# Substitutions in a minibinder against a bacterial PTS EIIA domain

The target is a bacterial PTS EIIA type-2 domain-containing protein.

Target sequence: MLANQEEKWEKLKVLDFLDPASVVVDLAATHKRAALEELASLLEKSGKVRDAKATVDILLEREKLGSTGIGQGIAIPHAKTDQTTQVAAAFGLSRRGVQFDALDGEPVYIFFLLVAPPDAAGLHLKALARISRLLKDKFFRQSLRDVKDAVEVLKIIRDEDQY

Starting binder sequence: NRERELLEEFLREFRTIKEFFRNIGEYFAEDGGLTPEDQREFYREKEEQLREAEREYERELRRLRRRQ

Predicted complex (target, then binder):
């Protein structure tokens, strides 16, 4: 039991917390609030958060401490919240770009939204680090921007998330 | 010039990595559930990303100079 849990935590995979139902490849949003609303709605519909509107408010409060748009077309919005009982993610691709107040001043195209309860802070932090590592690879980013549907997103993540 | 553009891209990436990790670190700073090891692993990841950005800059700079 303990050895298996330690091995599982050390080999955290993005698809362990990204449900296929929480993937969208045609975000309609053009600005920060609208993008967070679309992504949080996916989490609500897939049963990962209780209330999408409450989740958006919590995410926007986090954004005030410093934008989660990390540059190069990427944002990793995140918040600690009791709206969920586990680490849960949503993925969004915007074809036209979102005005997200990113740290490099450019639009955001790729969103990995992450929520977790406060008592899962260690796992939450580990997931953020793992996602940020994958997204720093420019080939990975370009592959995600070129996808046609959610199935391709999941395949690209599975294939790259081997390390 | 192409070398200046490459340097500016690198410096921008370097700054945004630092800022992203600092903002996350501050957000989780008062969380009583984080162990010292969790924190060390998080900041180790920051340093690894900074090193990778530097290595990529060096590789691209070498490629640019070989075309001359």
């Amino acid at each position: 039991m303990l050895a298996n849990q330690e091995e599982k935590w050390e080999k955290l995979k993005v698809l362990d917390f990204l449900d296929p139902a929480s993937v969208v490849v045609d975000l309609a949003a053009t600005h920060k609030r609208a993008a967070l609303e679309e992504l949080a709605s996916l989490l609500e519909k897939s049963g990962k958060v209780r209330d999408a509107k409450a989740t958006v408010d919590i995410l926007l409060e986090r954004e005030k401490l410093g934008s989660t748009g990390i540059g190069q077309g990427i944002a990793i919005p995140h918040a600690k919240t009791d709206q969920t009982t586990q680490v849960a993610a949503a993925f969004g691709l915007s074809r036209r770009g979102v005005q997200f107040d990113a740290l490099d001043g450019e639009p955001v195209y790729i969103f990995f939204l992450l929520v977790a309860p406060p008592d899962a802070a260690g796992l939450h932090l580990k997931a953020l680090a793992r996602i940020s590592r994958l997204l720093k690879d420019k080939f990975f980013r370009q592959s995600l921007r070129d996808v046609k549907d959610a199935v391709e997103v999941l395949k690209i993540i599975r294939d790259e998330d081997q390390y | 010039n192409r070398e200046r553009e490459l340097l500016e891209e690198f410096l921008r990436e370097f700054r945004t990595i630092k800022e992203f990790f600092r903002n996350i670190g501050e957000y989780f700073a008062e969380d009583g559930g984080l162990t010292p090891e969790d924190q060390r692993e998080f900041y180790r990841e920051k340093e690894e990303q900074l090193r990778e950005a530097e290595r990529e800059y060096e590789r691209e700079l070498r490629r640019l100079r070989r075309r001359q």

All structures and binding outcomes here come from computation, not measurement.

## Helix 2 beside target S132, R133 and K136

The binder substitutions E48→D + Q49→E are predicted to diminish binding sharply. Q49 hydrogen-bonds to target S132, whereas E49 only grazes target R133 and K136, and the shorter D48 makes no lasting contact. Binder E45 also stops packing against target A129 and R133. Nearby positive charges seem insufficient to reward an extra acid. The starting sequence remains the working design until something scores above it.

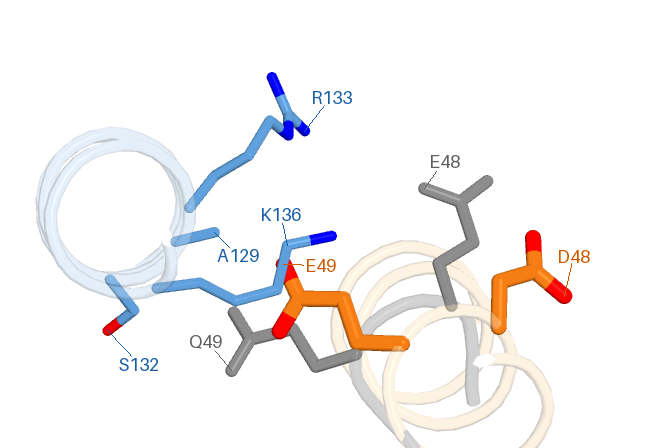
Q49→E + E48→D near target S132, R133 and K136, with old side chains gray, new ones orange and target residues blue. Here and below, any dashes link polar atoms that lie close in one sampled model; the text goes by what most predictions agree on, which may be fewer bonds.

F21→N + E45→P scores far below the working design. F21 on helix 1 is marginal to the interface, but E45 rests against target A129 and forms a salt bridge with target R133. Proline keeps neither contact and, lacking a backbone NH, may also distort helix 2.

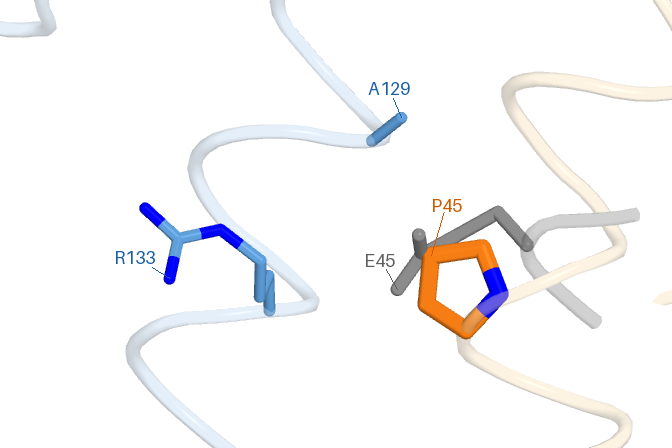
E45→P beside target A129 and R133.

## Helix 1 and the flanking helix 2 contacts

With Y27→D + F42→M, the design is predicted to bind much more weakly. Y27 lies against target R62, L65, H78, A79 and K80. Aspartate gains a salt bridge to R62 and a hydrogen bond to H78 but gives up most of that packing. Since M42 still meets target L125, the missing tyrosine ring is the likelier cause.

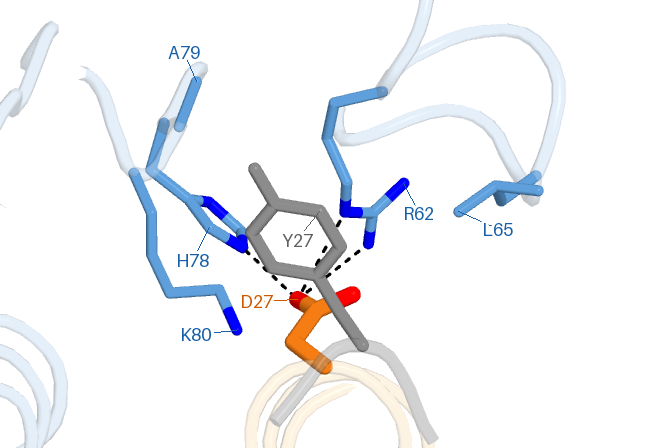
Y27→D among target R62, L65, H78, A79 and K80.

T16→N + E45→Q scores below the working design. Binder position 16 trades packing against target L103 for a hydrogen bond to the backbone of target I70. Q45 still reaches target R133, through a hydrogen bond instead of a salt bridge. Either exchange could account for the drop.

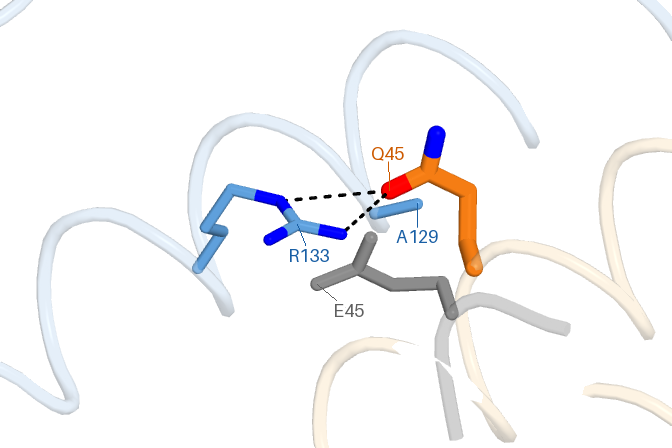
E45→Q next to target A129 and R133.

F21→M + E56→R leaves predicted binding about the same and is not kept. F21 and E56 only brush target S132 and K138, respectively, and their replacements find no stable partner. Both positions appear peripheral, which would explain why even a charge reversal is tolerated.

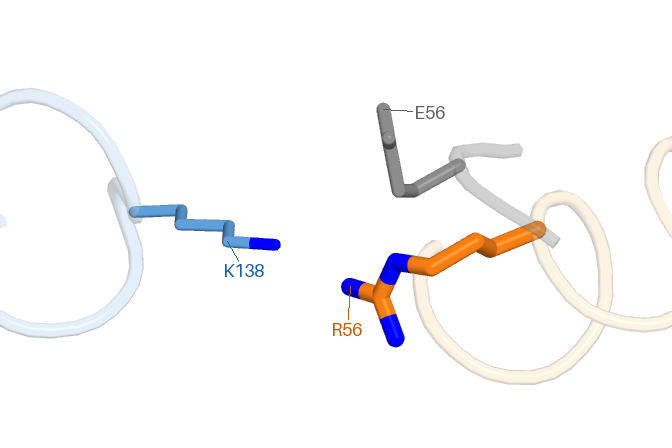
E56→R near target K138.

E13→A + E19→Q scores about level with the working design and is also set aside. Alanine removes only glancing contacts with target Q72 and K136. Q19 leans on target L103 as glutamate does, suggesting that this contact needs no charge.

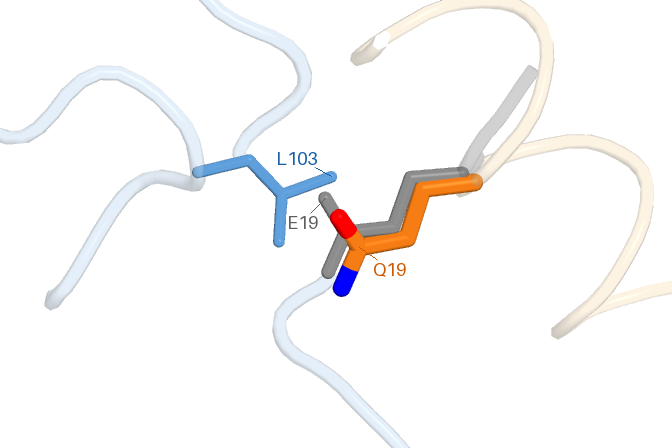
E19→Q beside target L103.

E19→D + E45→P is predicted to diminish binding greatly. The shorter D19 hardly reaches target L103, and P45 touches target R133 but cannot form a salt bridge. New hydrogen bonds from binder N23 to target R62 and L65 apparently do not compensate.

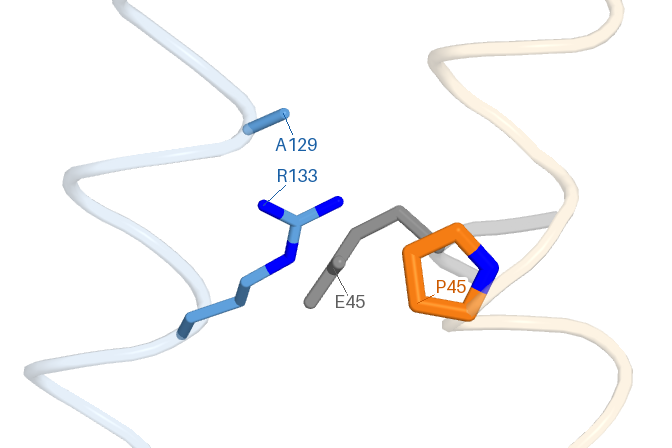
E45→P with target A129 and R133.

The design carrying E13→V + Y27→V scores far below the working design. It cannot be placed reliably on the target, so its contacts are unknown. Position 13 tolerates alanine, which directs suspicion toward position 27, where a short, branched valine is unlikely to cover the surface that tyrosine does.

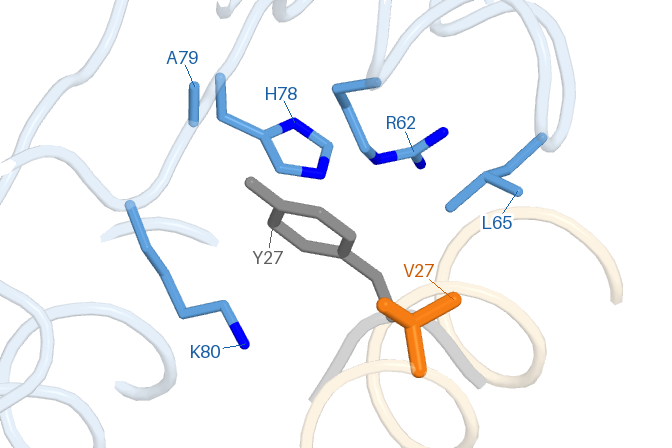
Y27→V, overlaid on the working design's pose, among target R62, L65, H78, A79 and K80.

Y27→F + E45→N is predicted to bind far more weakly, again with no dependable binding geometry. Phenylalanine keeps the ring but lacks the hydroxyl that presumably bonds to the backbone of target K80. Asparagine is shorter than glutamate and offers no charge to target R133. The two effects cannot be separated.

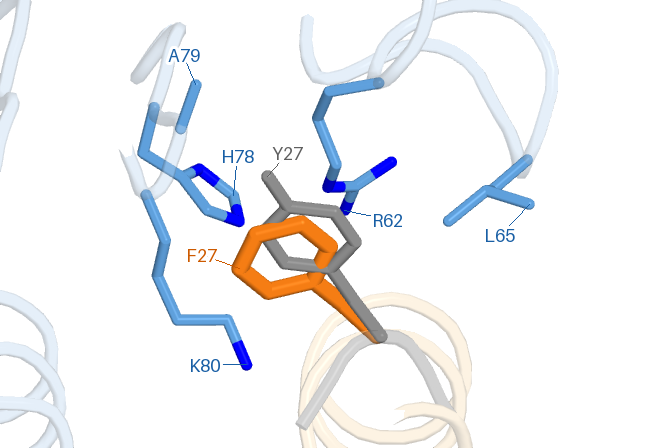
Y27→F with target R62, L65, H78, A79 and K80.

For E13→V + I17→N, predicted binding is greatly diminished, and the binder's placement is uncertain. In the working design, I17 lies against target K136. Asparagine may spoil that nonpolar contact, and both new residues are poorer helix formers than those they replace.

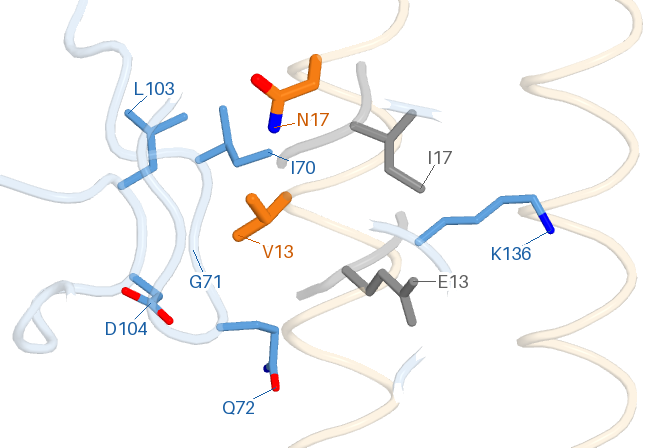
E13→V + I17→N near target I70, Q72, L103, D104 and K136.

T16→V + Q49→H makes no appreciable difference to predicted binding. V16 extends its packing from target L103 to I70 and D104. H49 hydrogen-bonds to the backbone of target S132 and rests against that residue and target K136, while binder I24 loses target L128. The added contacts bring no net benefit, and the pair is not retained.

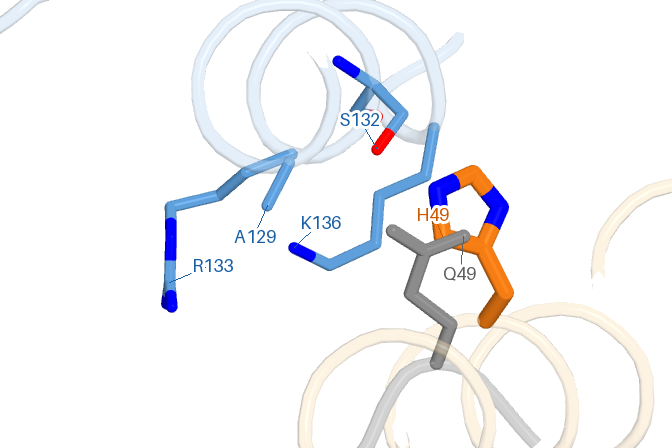
Q49→H beside target A129, S132, R133 and K136.

## The surface around target H78, A121 and L125

L34→V + F42→G scores far below the working design and yields no trustworthy model of the complex. L34, in the binder's loop, and F42, on helix 2, both cover target L125, with L34 also reaching target A121. Shrinking both probably uncovers this hydrophobic patch, and glycine may loosen the helix.

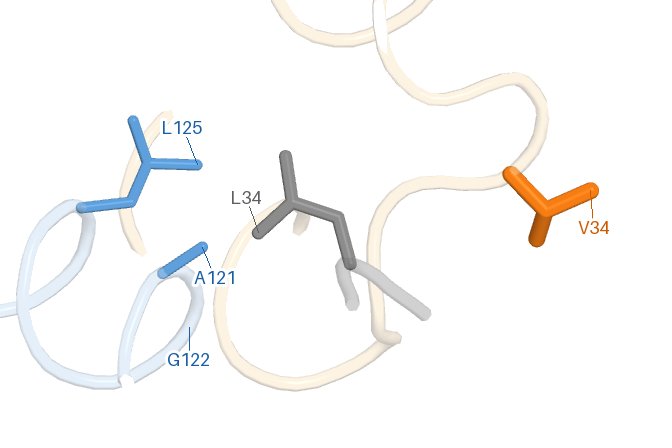
L34→V, overlaid on the working design's pose, near target A121, G122 and L125.

I24→Y + E56→D is predicted to diminish binding severely, leaving the new contacts unresolved. I24 fits against target H78 and L128, where a bulky tyrosine may lack room. Crowding there seems more plausible than an effect at peripheral position 56, though neither is tested alone.

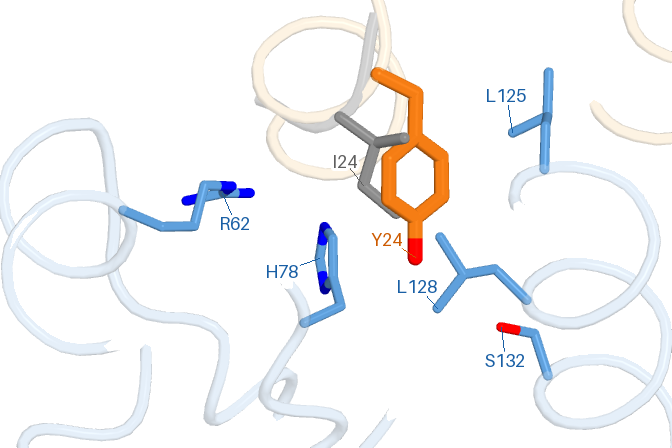
I24→Y among target R62, H78, L125, L128 and S132.

I24→T + D38→N is predicted to boost binding. Threonine, branched like isoleucine but smaller and polar, gives up target L128, stays against target H78 and adds a hydrogen bond to target R62. Binder F20 and F28 now also meet H78, and binder F42 reaches target A129. N38, like D38, only skims target G122 and L125. The contacts point to a better fit at position 24, without excluding a contribution from N38. Both substitutions enter the working design.

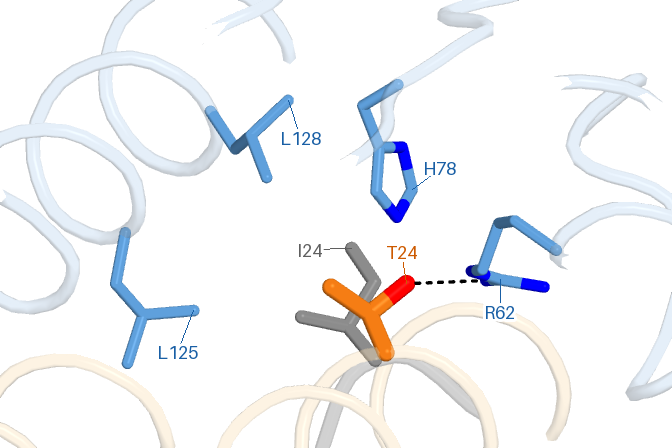
I24→T among target R62, H78, L125 and L128.

F28→G + D31→Y scores far below this new working design, and no reliable arrangement emerges. F28 nestles among target H78, K80, A121, H124, L125 and L128, while D31 forms a salt bridge with K80. Removing the ring and the charge together probably strips away a central anchor.

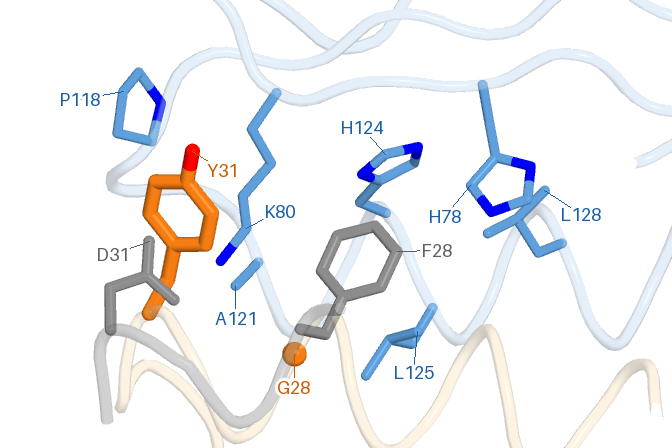
F28→G + D31→Y with target H78, K80, A121, H124, L125 and L128.

## Contacts around target I70, L103, K80 and K136

With T16→I + Q49→L, the binder is predicted to bind more weakly. In the current working design, T16 hydrogen-bonds to the backbone of target I70, and Q49 to target S132. I16 packs against target I70, L103 and D104, and L49 against target K136, but neither side chain can hydrogen-bond. Those losses may contribute, as may the separation of binder F42 from target A129.

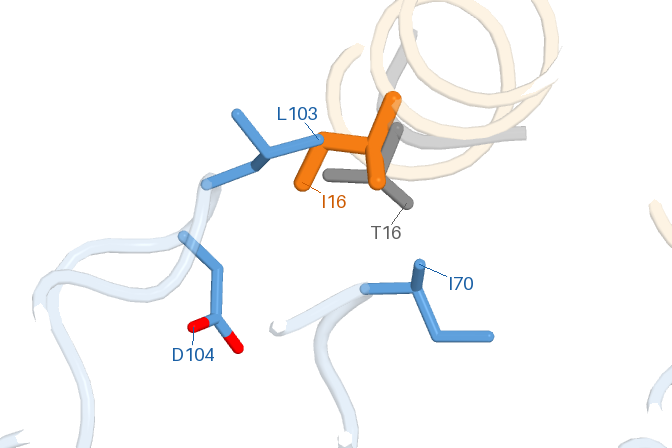
T16→I beside target I70, L103 and D104.

T16→N + E45→Q, now made alongside T24 and N38, scores far below the working design. N16 keeps target L103 but loses target D104 and the bond to target I70. Q45 still lies against target A129 and R133, with neither a salt bridge nor a hydrogen bond. Unlike in the starting background, no replacement polar bonds form, which may explain the larger penalty.

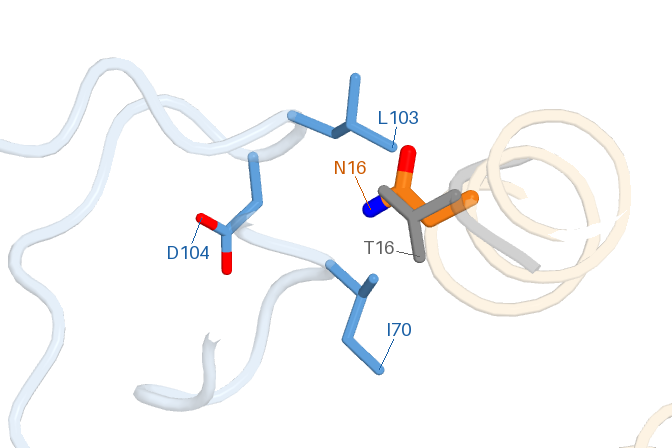
T16→N with target I70, L103 and D104.

E13→D + Y27→H is predicted to diminish binding. Histidine preserves the hydrogen bonds with target K80 and the packing against target R62 and L65, but no longer covers target H78 or A79. Binder F28 loses H78 too. A new salt bridge from D13 to target K136 and a hydrogen bond from binder T24 to H78 seem unable to offset the smaller ring.

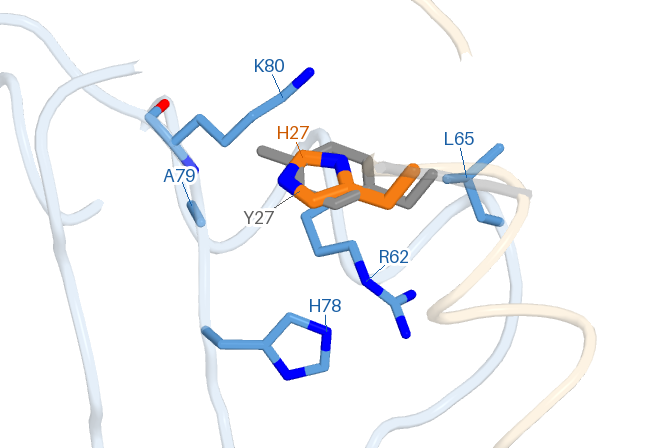
Y27→H among target R62, L65, H78, A79 and K80.

The design with E19→Q + Q49→M is predicted to bind more tightly. Q19 stays against target L103. M49 gives up the hydrogen bond to target S132 but packs against both S132 and target K136, whereas leucine reaches only K136. Binder E48 now touches K136, and binder E45 moves its salt bridge there from target R133. Methionine's flexible reach is a plausible cause, since E19→Q appears earlier in a neutral pair, but no design isolates it. Both substitutions are kept.

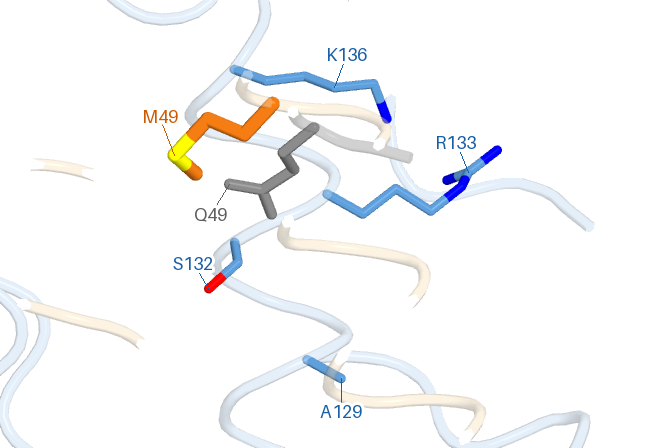
Q49→M beside target A129, S132, R133 and K136.

## The whole interface

The best design overall carries E19→Q + I24→T + D38→N + Q49→M and is predicted to bind more tightly than the start.

Final binder sequence: NRERELLEEFLREFRTIKQFFRNTGEYFAEDGGLTPENQREFYREKEEMLREAEREYERELRRLRRRQ

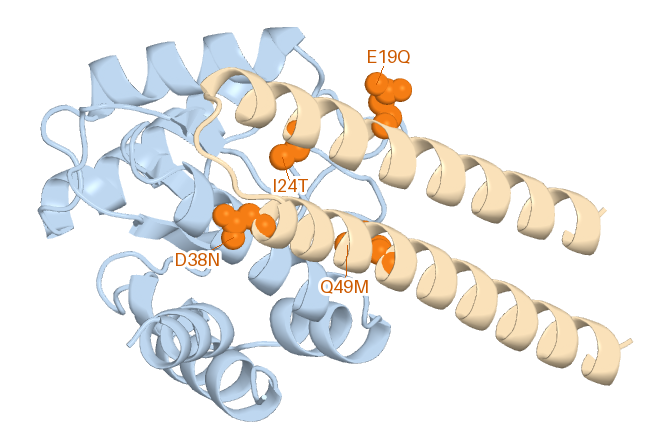
The final complex, with the target pale blue, the binder pale orange and side chains that differ from the start as orange spheres.

The predictions favor an aromatic core on binder helix 1: F20 against target I70, I76 and H78, Y27 across target R62, L65 and H78 to K80, and F28 against target H124, L125 and L128. Around it they favor small hydrogen-bonding side chains, T16 by the backbone of target I70 and T24 by target R62. Binder D31 supplies an acid for target K80, and hydrophobic binder residues L34 and F42 cover target L125.

On helix 2, the preferred combination is glutamate at 45, within reach of target R133 or K136, and methionine at 49 against target S132 and K136. Binder positions 13, 19, 21 and 56 tolerate at least some change.

Because every substitution comes in a pair, individual preferences remain inferences. With that limit, the predictions argue against replacing the binder's Y27, putting a large ring at 24, cutting F28 or F42 down to glycine, or exchanging E45 for proline or a neutral amide.